# Side chains at the interface between a nanobody and a VOC family protein

Target, a VOC family protein from Streptomycetaceae (possibly one domain of it): MPILKTYARLWADGLDHSLPLLRTLTGAEPDLLFRFHEIELAAIGDFLVIAGPPSERAKYAHASATVVVSDLDELSEALEAAGAVVTTPETASPTGRFLYARHADGAEVEYVEWVPELVRRIVHRSS

Starting nanobody, 120 residues: EVQLVESGGGLVQAGGSLRLSCAASGFTGSLFFTYWYRQAPGKEREWVAAINVKGYTSYADSVKGRFTISRDNSKNTVYLQMNSLKPEDTAVYYCNVIYFVSVTSSEDYWGQGTQVTVSS

Predicted structure:
């Protein structure tokens, strides 16, 4: 059960530049909002908006998707067995931990393991 | 209300050690993330270390192997153990807490800073 959610990444100068359209298109409010270093992040529908100064968000522009997994260690083993290379090592974040990997075919993806409370609230949604 | 109190700064000779503390109060949830930042005179503020609620840590390259961030959940306190200090570590050190009031509402808190001065 490694994959829980997949987000298409979007880059912006500020969340206020992107969120109005995305609310309209998805019919939803953001599931998650937080700051990481000099950028702000918003998960809305199947999009992850990465907002901040161009030089700061450029550090993350090499990856096409963010994939939330249930177990980052298990995922990392599967990536290595498939010939992928970790390009950014495991890093702590407000939501849990992440790494970046470049697949053998050249695609680069952020893989994230959320802390259990976020999985419960966002993926499994309690009523 | 949330309050952050930093302590442990001071003057130390190169090669010495200091332990900084960031004591937090007023948090009612368990989802929070602590950074340590520092700012030297005339320089931009830079990230030093981070720890999350699960105890996952990360470090800036300039401090790896010398600094250790840790957490005491019973005291709601995050520590920065700084060893093998260099004059280049001289700065005001700030703790910064990202606190999730809810999954869609986070708040960003900063301490007032504590001065660390490393003499050669």
């Amino acid at each position: 059960m490694p994959i829980l959610k997949t987000y298409a990444r979007l880059w912006a100068d500020g969340l206020d530049h992107s969120l109005p359209l995305l609310r309209t298109l998805t019919g939803a409010e953001p599931d998650l909002l937080f700051r990481f270093h000099e950028i702000e992040l918003a998960a809305i529908g199947d999009f992850l908006v990465i907002a901040g100064p161009p030089s700061e968000r450029a550090k993350y522009a090499h990856a096409s998707a963010t994939v939330v997994v249930s177990d980052l260690d298990e995922l990392s083993e599967a990536l290595e067995a498939a010939g992928a290379v970790v390009t950014t090592p495991e890093t702590a974040s407000p939501t849990g931990r992440f790494l970046y990997a470049r697949h053998a075919d050249g695609a680069e993806v952020e893989y994230v393991e959320w802390v259990p409370e976020l999985v419960r609230r966002i993926v499994h949604r309690s009523s | 209300e949330v309050q952050l109190v930093e302590s442990g700064g001071g003057l130390v000779q190169a090669g010495g050690s200091l332990r900084l503390s960031c004591a937090a109060s007023g948090f009612t949830g368990s989802l929070f993330f602590t950074y340590w930042y520092r700012q030297a005179p005339g320089k931009e503020r830079e990230w030093v270390a981070a720890i999350n609620v699960k105890g996952y840590t990360s470090y800036a390259d300039s401090v790896k192997g010398r600094f250790t961030i840790s957490r005491d959940n019973s005291k709601n306190t995050v520590y920065l153990q700084m060893n093998s200090l260099k004059p280049e570590d001289t700065a005001v050190y700030y703790c910064n807490v990202i606190y999730f009031v809810s999954v869609t509402s986070s708040e960003d808190y900063w301490g007032q800073g504590t001065q660390v001065t490393v003499s050669s």

## The site and the starting contacts

Residues were numbered sequentially along each chain as shown, not by an antibody scheme. Structures and outcomes alike were computed: each verdict reports how a structure prediction model saw the interface, and nothing was measured at the bench.

The modelled site on the target combined three surfaces. The first was the strand D31 to F36, mostly apolar but carrying the positive charge of R35. The second ran from E90 to R97, with A92, S93 and P94 at its centre. The third was the helical stretch from P116 to I122, which mixed L118 and I122 with the charged E117 and R121.

In the starting design, binder residues F33 and Y56 (CDR1 and CDR2) covered the A92 region, while N52 hydrogen-bonded to the backbone of S93 and G96. Binder Y35 hydrogen-bonded to the backbone of H37. From CDR3, F100 lay against L32, F34 and P94, V103 paired backbone to backbone with L33, and D108 formed a salt bridge with R35, which N96 also hydrogen-bonded.

Each candidate below was built on the incumbent, the best design up to that point, and compared with it.

## The CDR2 tip and the CDR3 flank

The first candidate carried K54M + S106T, and its predicted binding was improved. In CDR2, K54 had rested its chain on target V115; M54 kept that contact and added P116. In CDR3, S106 had hydrogen-bonded to the backbone of L33, whereas T106 gave up that bond and lay against F34. Both replacements traded polarity for apolar contact, which may suit these neighbours, though their shares cannot be separated. Both were carried forward.

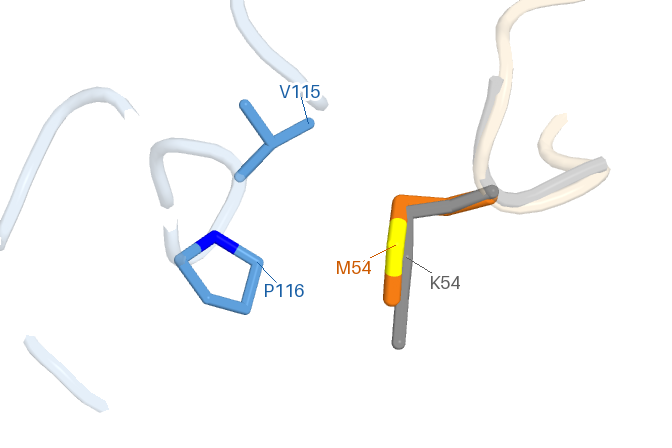
Close-up of K54M, with the old side chain in gray, the new one in orange and target residues V115 and P116 in blue. Only one of the repeated predictions is pictured each time, with dashes for its possible hydrogen bonds; some don't hold up in repeat predictions, and the text doesn't count them.

Next came Y56S + I98F, for which predicted binding was greatly reduced. Y56, in CDR2, had lain against target R97; S56 was left with only a marginal contact to V115. F98, in CDR3, reached L33, F34, R35 and E40, where I98 had touched R35 only lightly. Contacts from Y35, M54 and T106 disappeared. The loss of the Y56 ring is a plausible cause, but the pair was never split. The incumbent stayed.

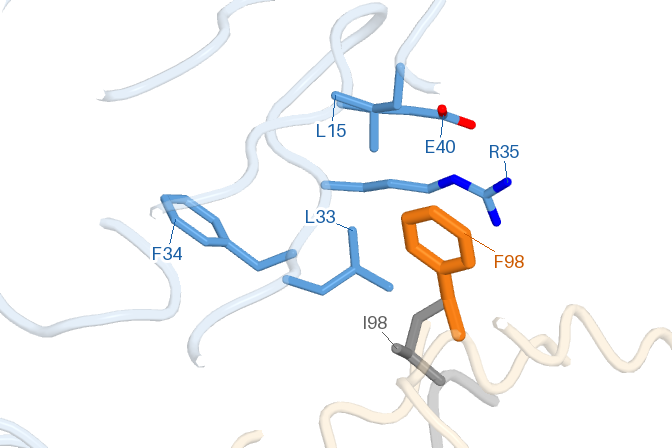
Close-up of I98F, the old binder laid onto the new pose, with target residues L15, L33, F34, R35 and E40.

## CDR2 position 53 and CDR3 positions 103 and 104

With V53S, predicted affinity was essentially unchanged. V53 sat in CDR2 at the margin of the interface, grazing target V115, and S53 did the same. So slight a contact probably left little to gain or lose from the change in polarity. The incumbent was kept.

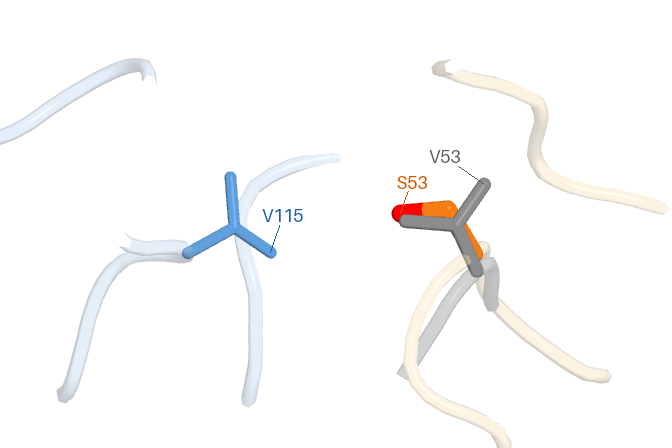
Close-up of V53S, with target residue V115.

T104H, in CDR3, reduced predicted binding. T104 had rested against target D31. H104 kept that contact and added a hydrogen bond to the backbone of P30, so the contacts alone do not explain the decline. An extra hydrogen bond in a model is no guarantee of a better prediction. T104 was retained.

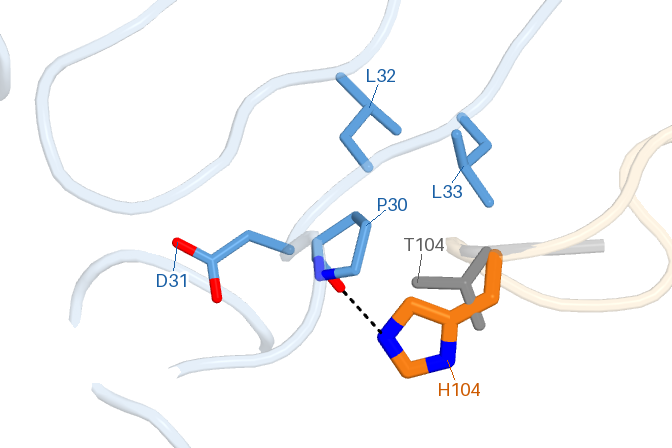
Close-up of T104H, with target residues P30, D31, L32 and L33.

A second replacement at position 53, V53L, lowered predicted affinity. The faint touch of V53 on V115 was gone, and L53 held no lasting contact with the target. Since the smaller serine had been tolerated, the greater bulk of leucine may have been the difficulty. V53 remained in the incumbent.

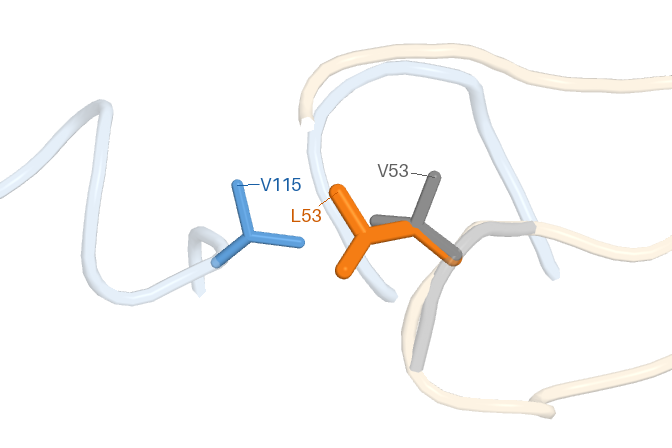
Close-up of V53L, with target residue V115.

V103L, at the centre of CDR3, improved predicted binding. V103 had paired backbone to backbone with target L33 while its side chain met L118 and R121 on the helix. L103 preserved all of this and extended to I122. Nearby, F33 gained contact with F36, and T104 with L33. The likely benefit was the larger apolar side chain beside the leucine and isoleucine of the helix. L103 was carried forward.

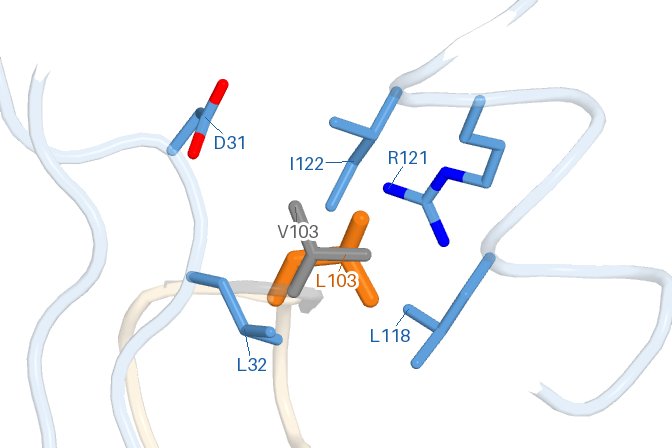
Close-up of V103L, with target residues D31, L32, L118, R121 and I122.

## CDR1 and CDR3 along the central strand

The candidate Y35K + L103Y had reduced predicted binding. In CDR1, Y35 had met target H37 and hydrogen-bonded to its backbone; K35 held nothing steadily. In CDR3, Y103 kept the backbone pairing with L33 and gained E117, including a hydrogen bond, but lost I122. W47, Y56 and N96 each lost a contact as well. The missing anchor at H37 may have outweighed the gain at E117, although the two replacements were not tested apart. Neither was kept.

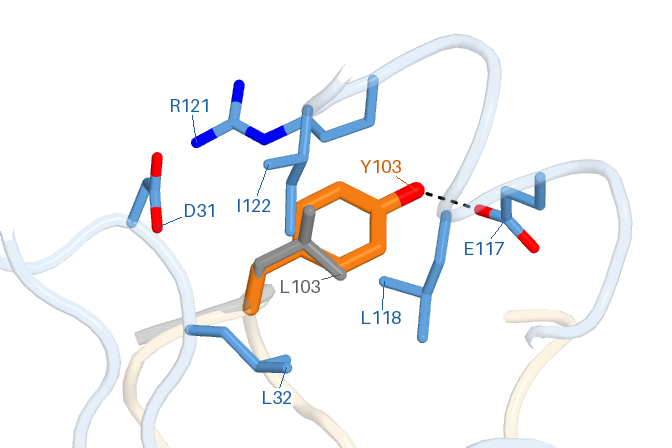
Close-up of L103Y, with target residues D31, L32, E117, L118, R121 and I122.

For T106D, predicted affinity decreased. T106 had lain against target F34; D106 instead hydrogen-bonded to the backbone of R35, while N96 lost its own hydrogen bond to R35. An acid is a poor substitute for threonine's methyl group beside a phenylalanine, which may account for the drop. The incumbent kept T106.

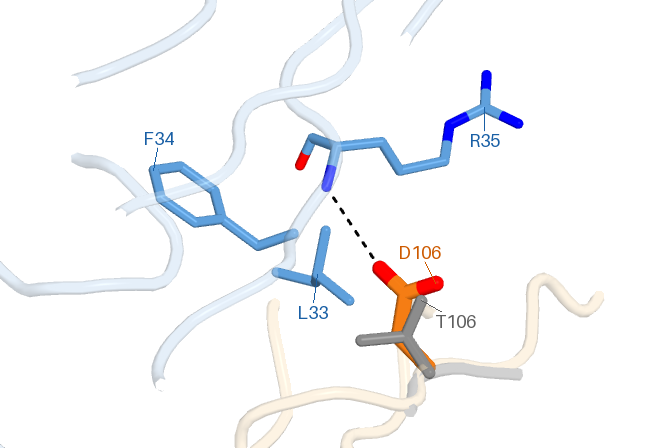
Close-up of T106D, with target residues L33, F34 and R35.

F33E + Y56E replaced one aromatic residue in CDR1 and one in CDR2, and predicted binding was greatly reduced. F33 had covered target F36, A92, S93 and P94, and Y56 had covered A92, G96 and R97. With both glutamates in place, the model could no longer settle on a reliable binding arrangement, so no new contacts can be described. Charged side chains probably could not replace two rings on this largely apolar patch, but which one mattered more is unknown. Both aromatics were retained.

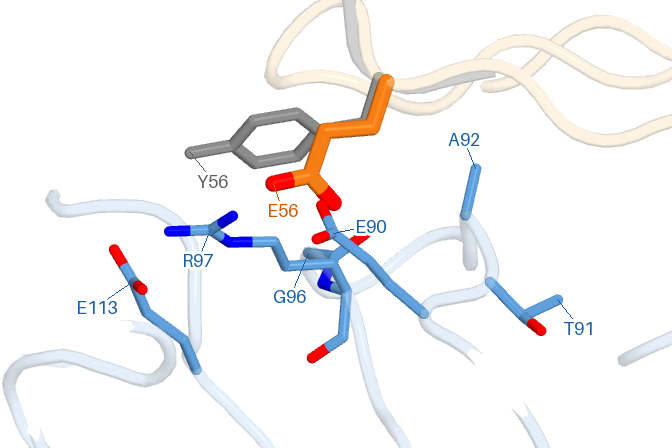
Close-up of Y56E, the variant laid onto the earlier design's pose, with target residues E90, T91, A92, G96, R97 and E113.

Y35F + S58V also came out with reduced predicted binding. F35, lacking tyrosine's hydroxyl, lost the hydrogen bond to the backbone of H37 and held no steady contact of its own. V58, in CDR2, kept S58's contact with target T91 and added A92. Around R35, the contacts of N96 and I98 and the salt bridge of D108 were all lost. The missing hydroxyl is a reasonable suspect, but V58 cannot be cleared. The incumbent was unchanged.

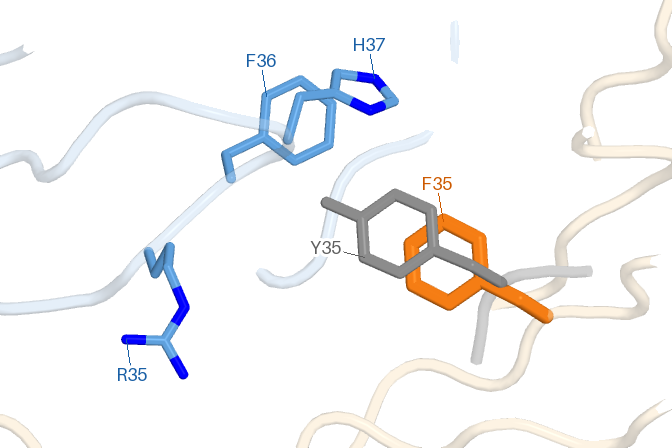
Close-up of Y35F, with target residues R35, F36 and H37.

## CDR2 positions 57 and 58

S58L, now tested alone, reduced predicted affinity. S58 had touched only target T91; L58 touched T91, A92 and F36, and Y35 gained a hydrogen bond to H37. The contacts therefore grew while the prediction worsened, and they do not explain why. Serine stayed at position 58.

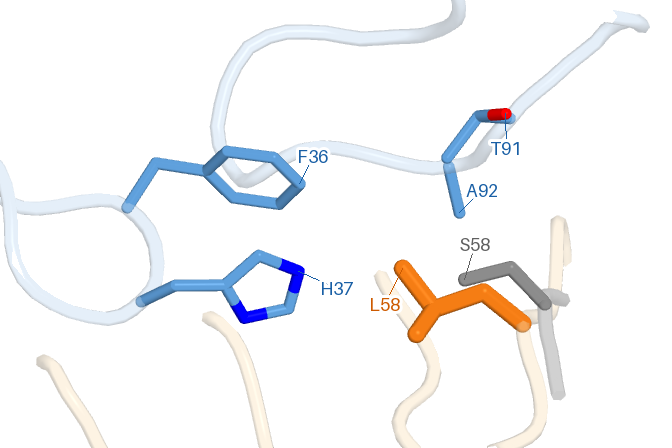
Close-up of S58L, with target residues F36, H37, T91 and A92.

T57W left predicted binding about the same. T57 had only skimmed target A92, and the much larger W57 did no more. The side chain probably lay too far to the edge for its size to matter. The incumbent kept T57.

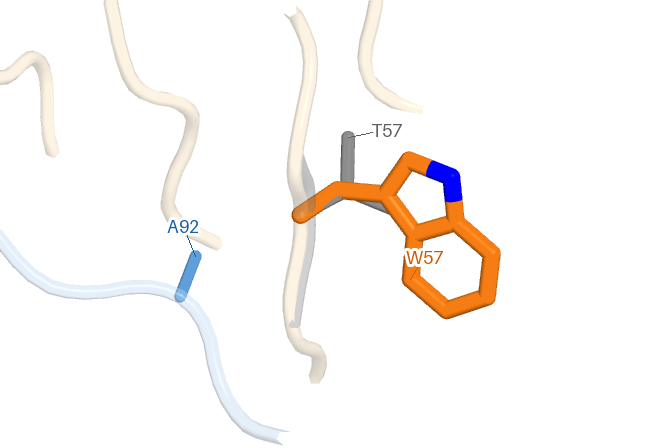
Close-up of T57W, with target residue A92.

## CDR3 position 100 in the apolar pocket

With F100L, predicted binding was greatly reduced. F100 had lain against target F34 and P94, whereas L100 made only faint contact with L32, L33, F34 and P94. Leucine is apolar too, so the loss suggests that greasiness alone was not enough and that the aromatic ring itself counted. F100 was retained.

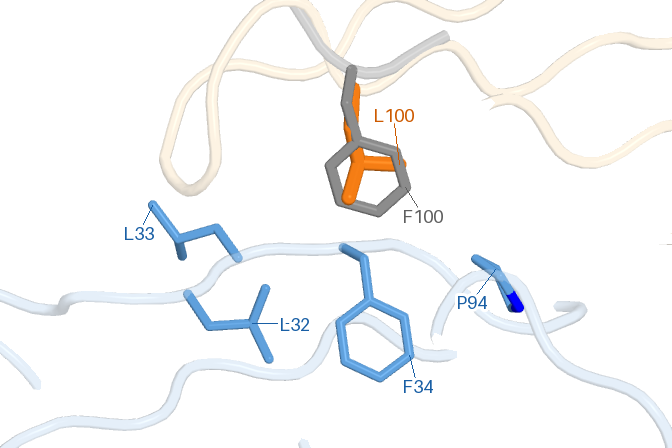
Close-up of F100L, with target residues L32, L33, F34 and P94.

F100S, at the same position, likewise caused a large drop in predicted affinity. S100 made no lasting contact with the target, and F33 and Y56 lost their contacts with F36 and A92. A small polar side chain could hardly fill the space left by a phenylalanine. The incumbent stood.

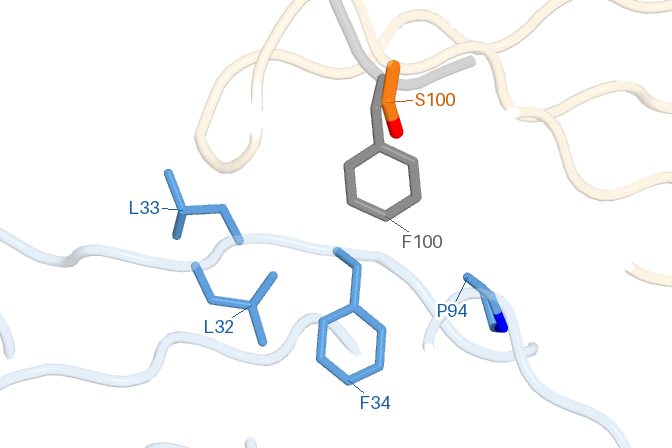
Close-up of F100S, with target residues L32, L33, F34 and P94.

## CDR2 and CDR1 revisited, and the CDR3 crest

T57F left predicted binding unchanged, to within the model's discrimination. F57, like T57 before it, merely brushed target A92. A second aromatic ring had thus found no more to hold here than the first, in keeping with a peripheral position. T57 remained.

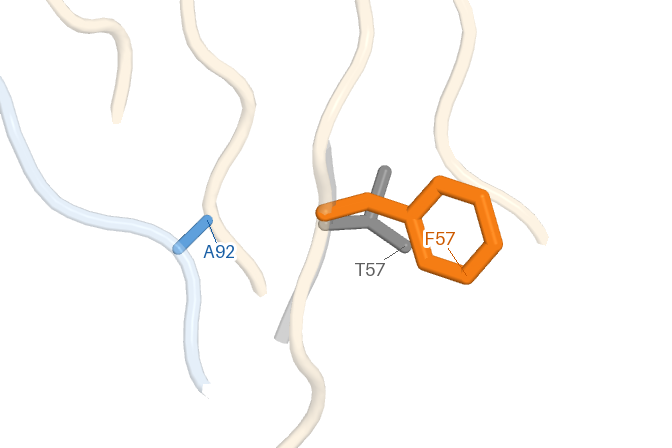
Close-up of T57F, with target residue A92.

Y35W, a single replacement in CDR1, reduced predicted binding. W35 still lay against target H37 and also reached F36, but the hydrogen bond to the backbone of H37 was gone, as was F33's contact with F36. Aromatic surface alone seemingly did not make up for the lost hydrogen bond. Y35 was kept.

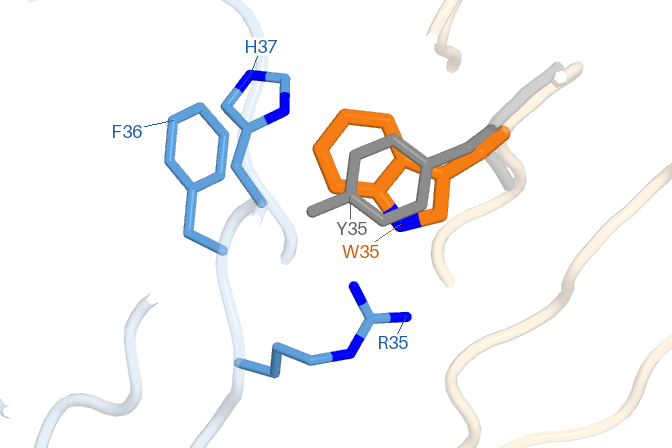
Close-up of Y35W, with target residues R35, F36 and H37.

S58F greatly reduced predicted affinity. F58 kept the contact with target T91, but Y35 lost its hydrogen bond to H37, and N96 and I98 lost their contacts with R35. The bulky ring may have disturbed the fit of its neighbours. S58 was retained.

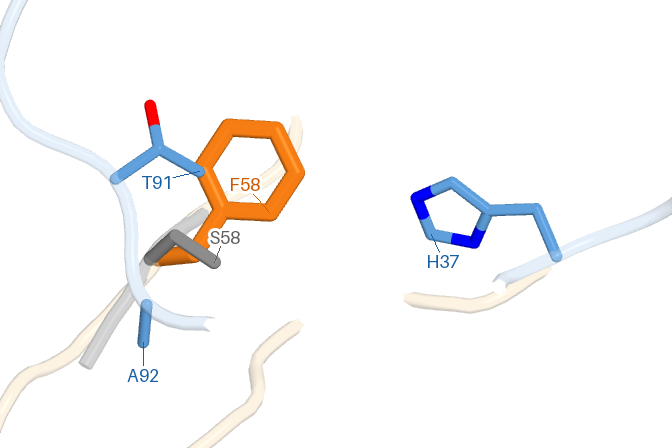
Close-up of S58F, with target residues H37, T91 and A92.

Y99E, in CDR3, improved predicted binding. Neither Y99 nor E99 held any steady contact with the target, so the contacts offer no explanation, and a direct interaction should not be inferred. E99 was carried forward.

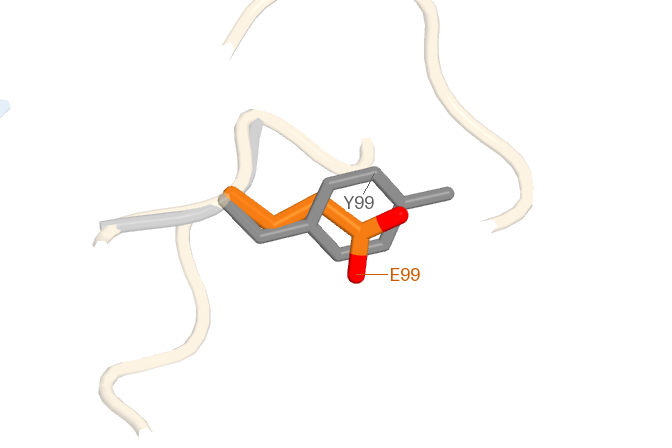
Close-up of Y99E, where no target residue is close enough to be drawn.

## The final design

The last incumbent was the overall best. It carried K54M, S106T, V103L and Y99E, and its predicted binding was greatly improved over the starting design, with a confidently modelled interface.

Final nanobody: EVQLVESGGGLVQAGGSLRLSCAASGFTGSLFFTYWYRQAPGKEREWVAAINVMGYTSYADSVKGRFTISRDNSKNTVYLQMNSLKPEDTAVYYCNVIEFVSLTSTEDYWGQGTQVTVSS

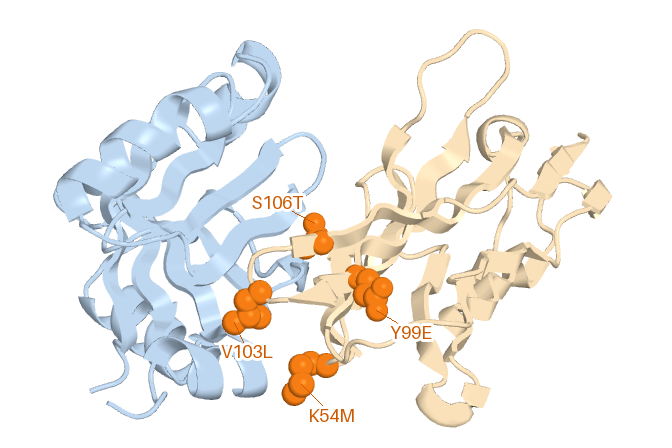
The whole final complex, with the target in pale blue, the binder in pale orange and the side chains that differ from the start as orange spheres.

## What this target wants from a binder

The predictions favored an aromatic residue at binder position 100, against target F34 and P94: both leucine and serine there were heavily penalized. They also favored keeping F33 and Y56 over the A92 region, although those two were changed only in company with other residues.

At position 35, tyrosine was preferred. Tryptophan alone was worse, as were phenylalanine and lysine in paired changes, which fits a need for the hydrogen bond to the backbone of H37.

Facing the helix, position 103 favored leucine over valine, beside L118, R121 and I122. Tyrosine there was tested only alongside Y35K, so its own effect remains open. Methionine at 54, near V115 and P116, and threonine at 106, near F34, arrived together and share their credit; aspartate at 106 was worse.

Position 58 favored small serine: leucine was worse and phenylalanine much worse, with valine tested only in a pair. Threonine was preferred to histidine at 104. Position 53 accepted serine but not leucine, and position 57 was indifferent to large aromatics. Glutamate at 99 helped for reasons the contacts do not show.

Around R35, N96 and D108 supplied a hydrogen bond and a salt bridge. Neither was ever replaced, so their importance is inferred from the modelled contacts alone. What the predictions advised against was charge in place of the aromatics facing A92, bulk at position 58, and counting added contacts as proof of a better binder.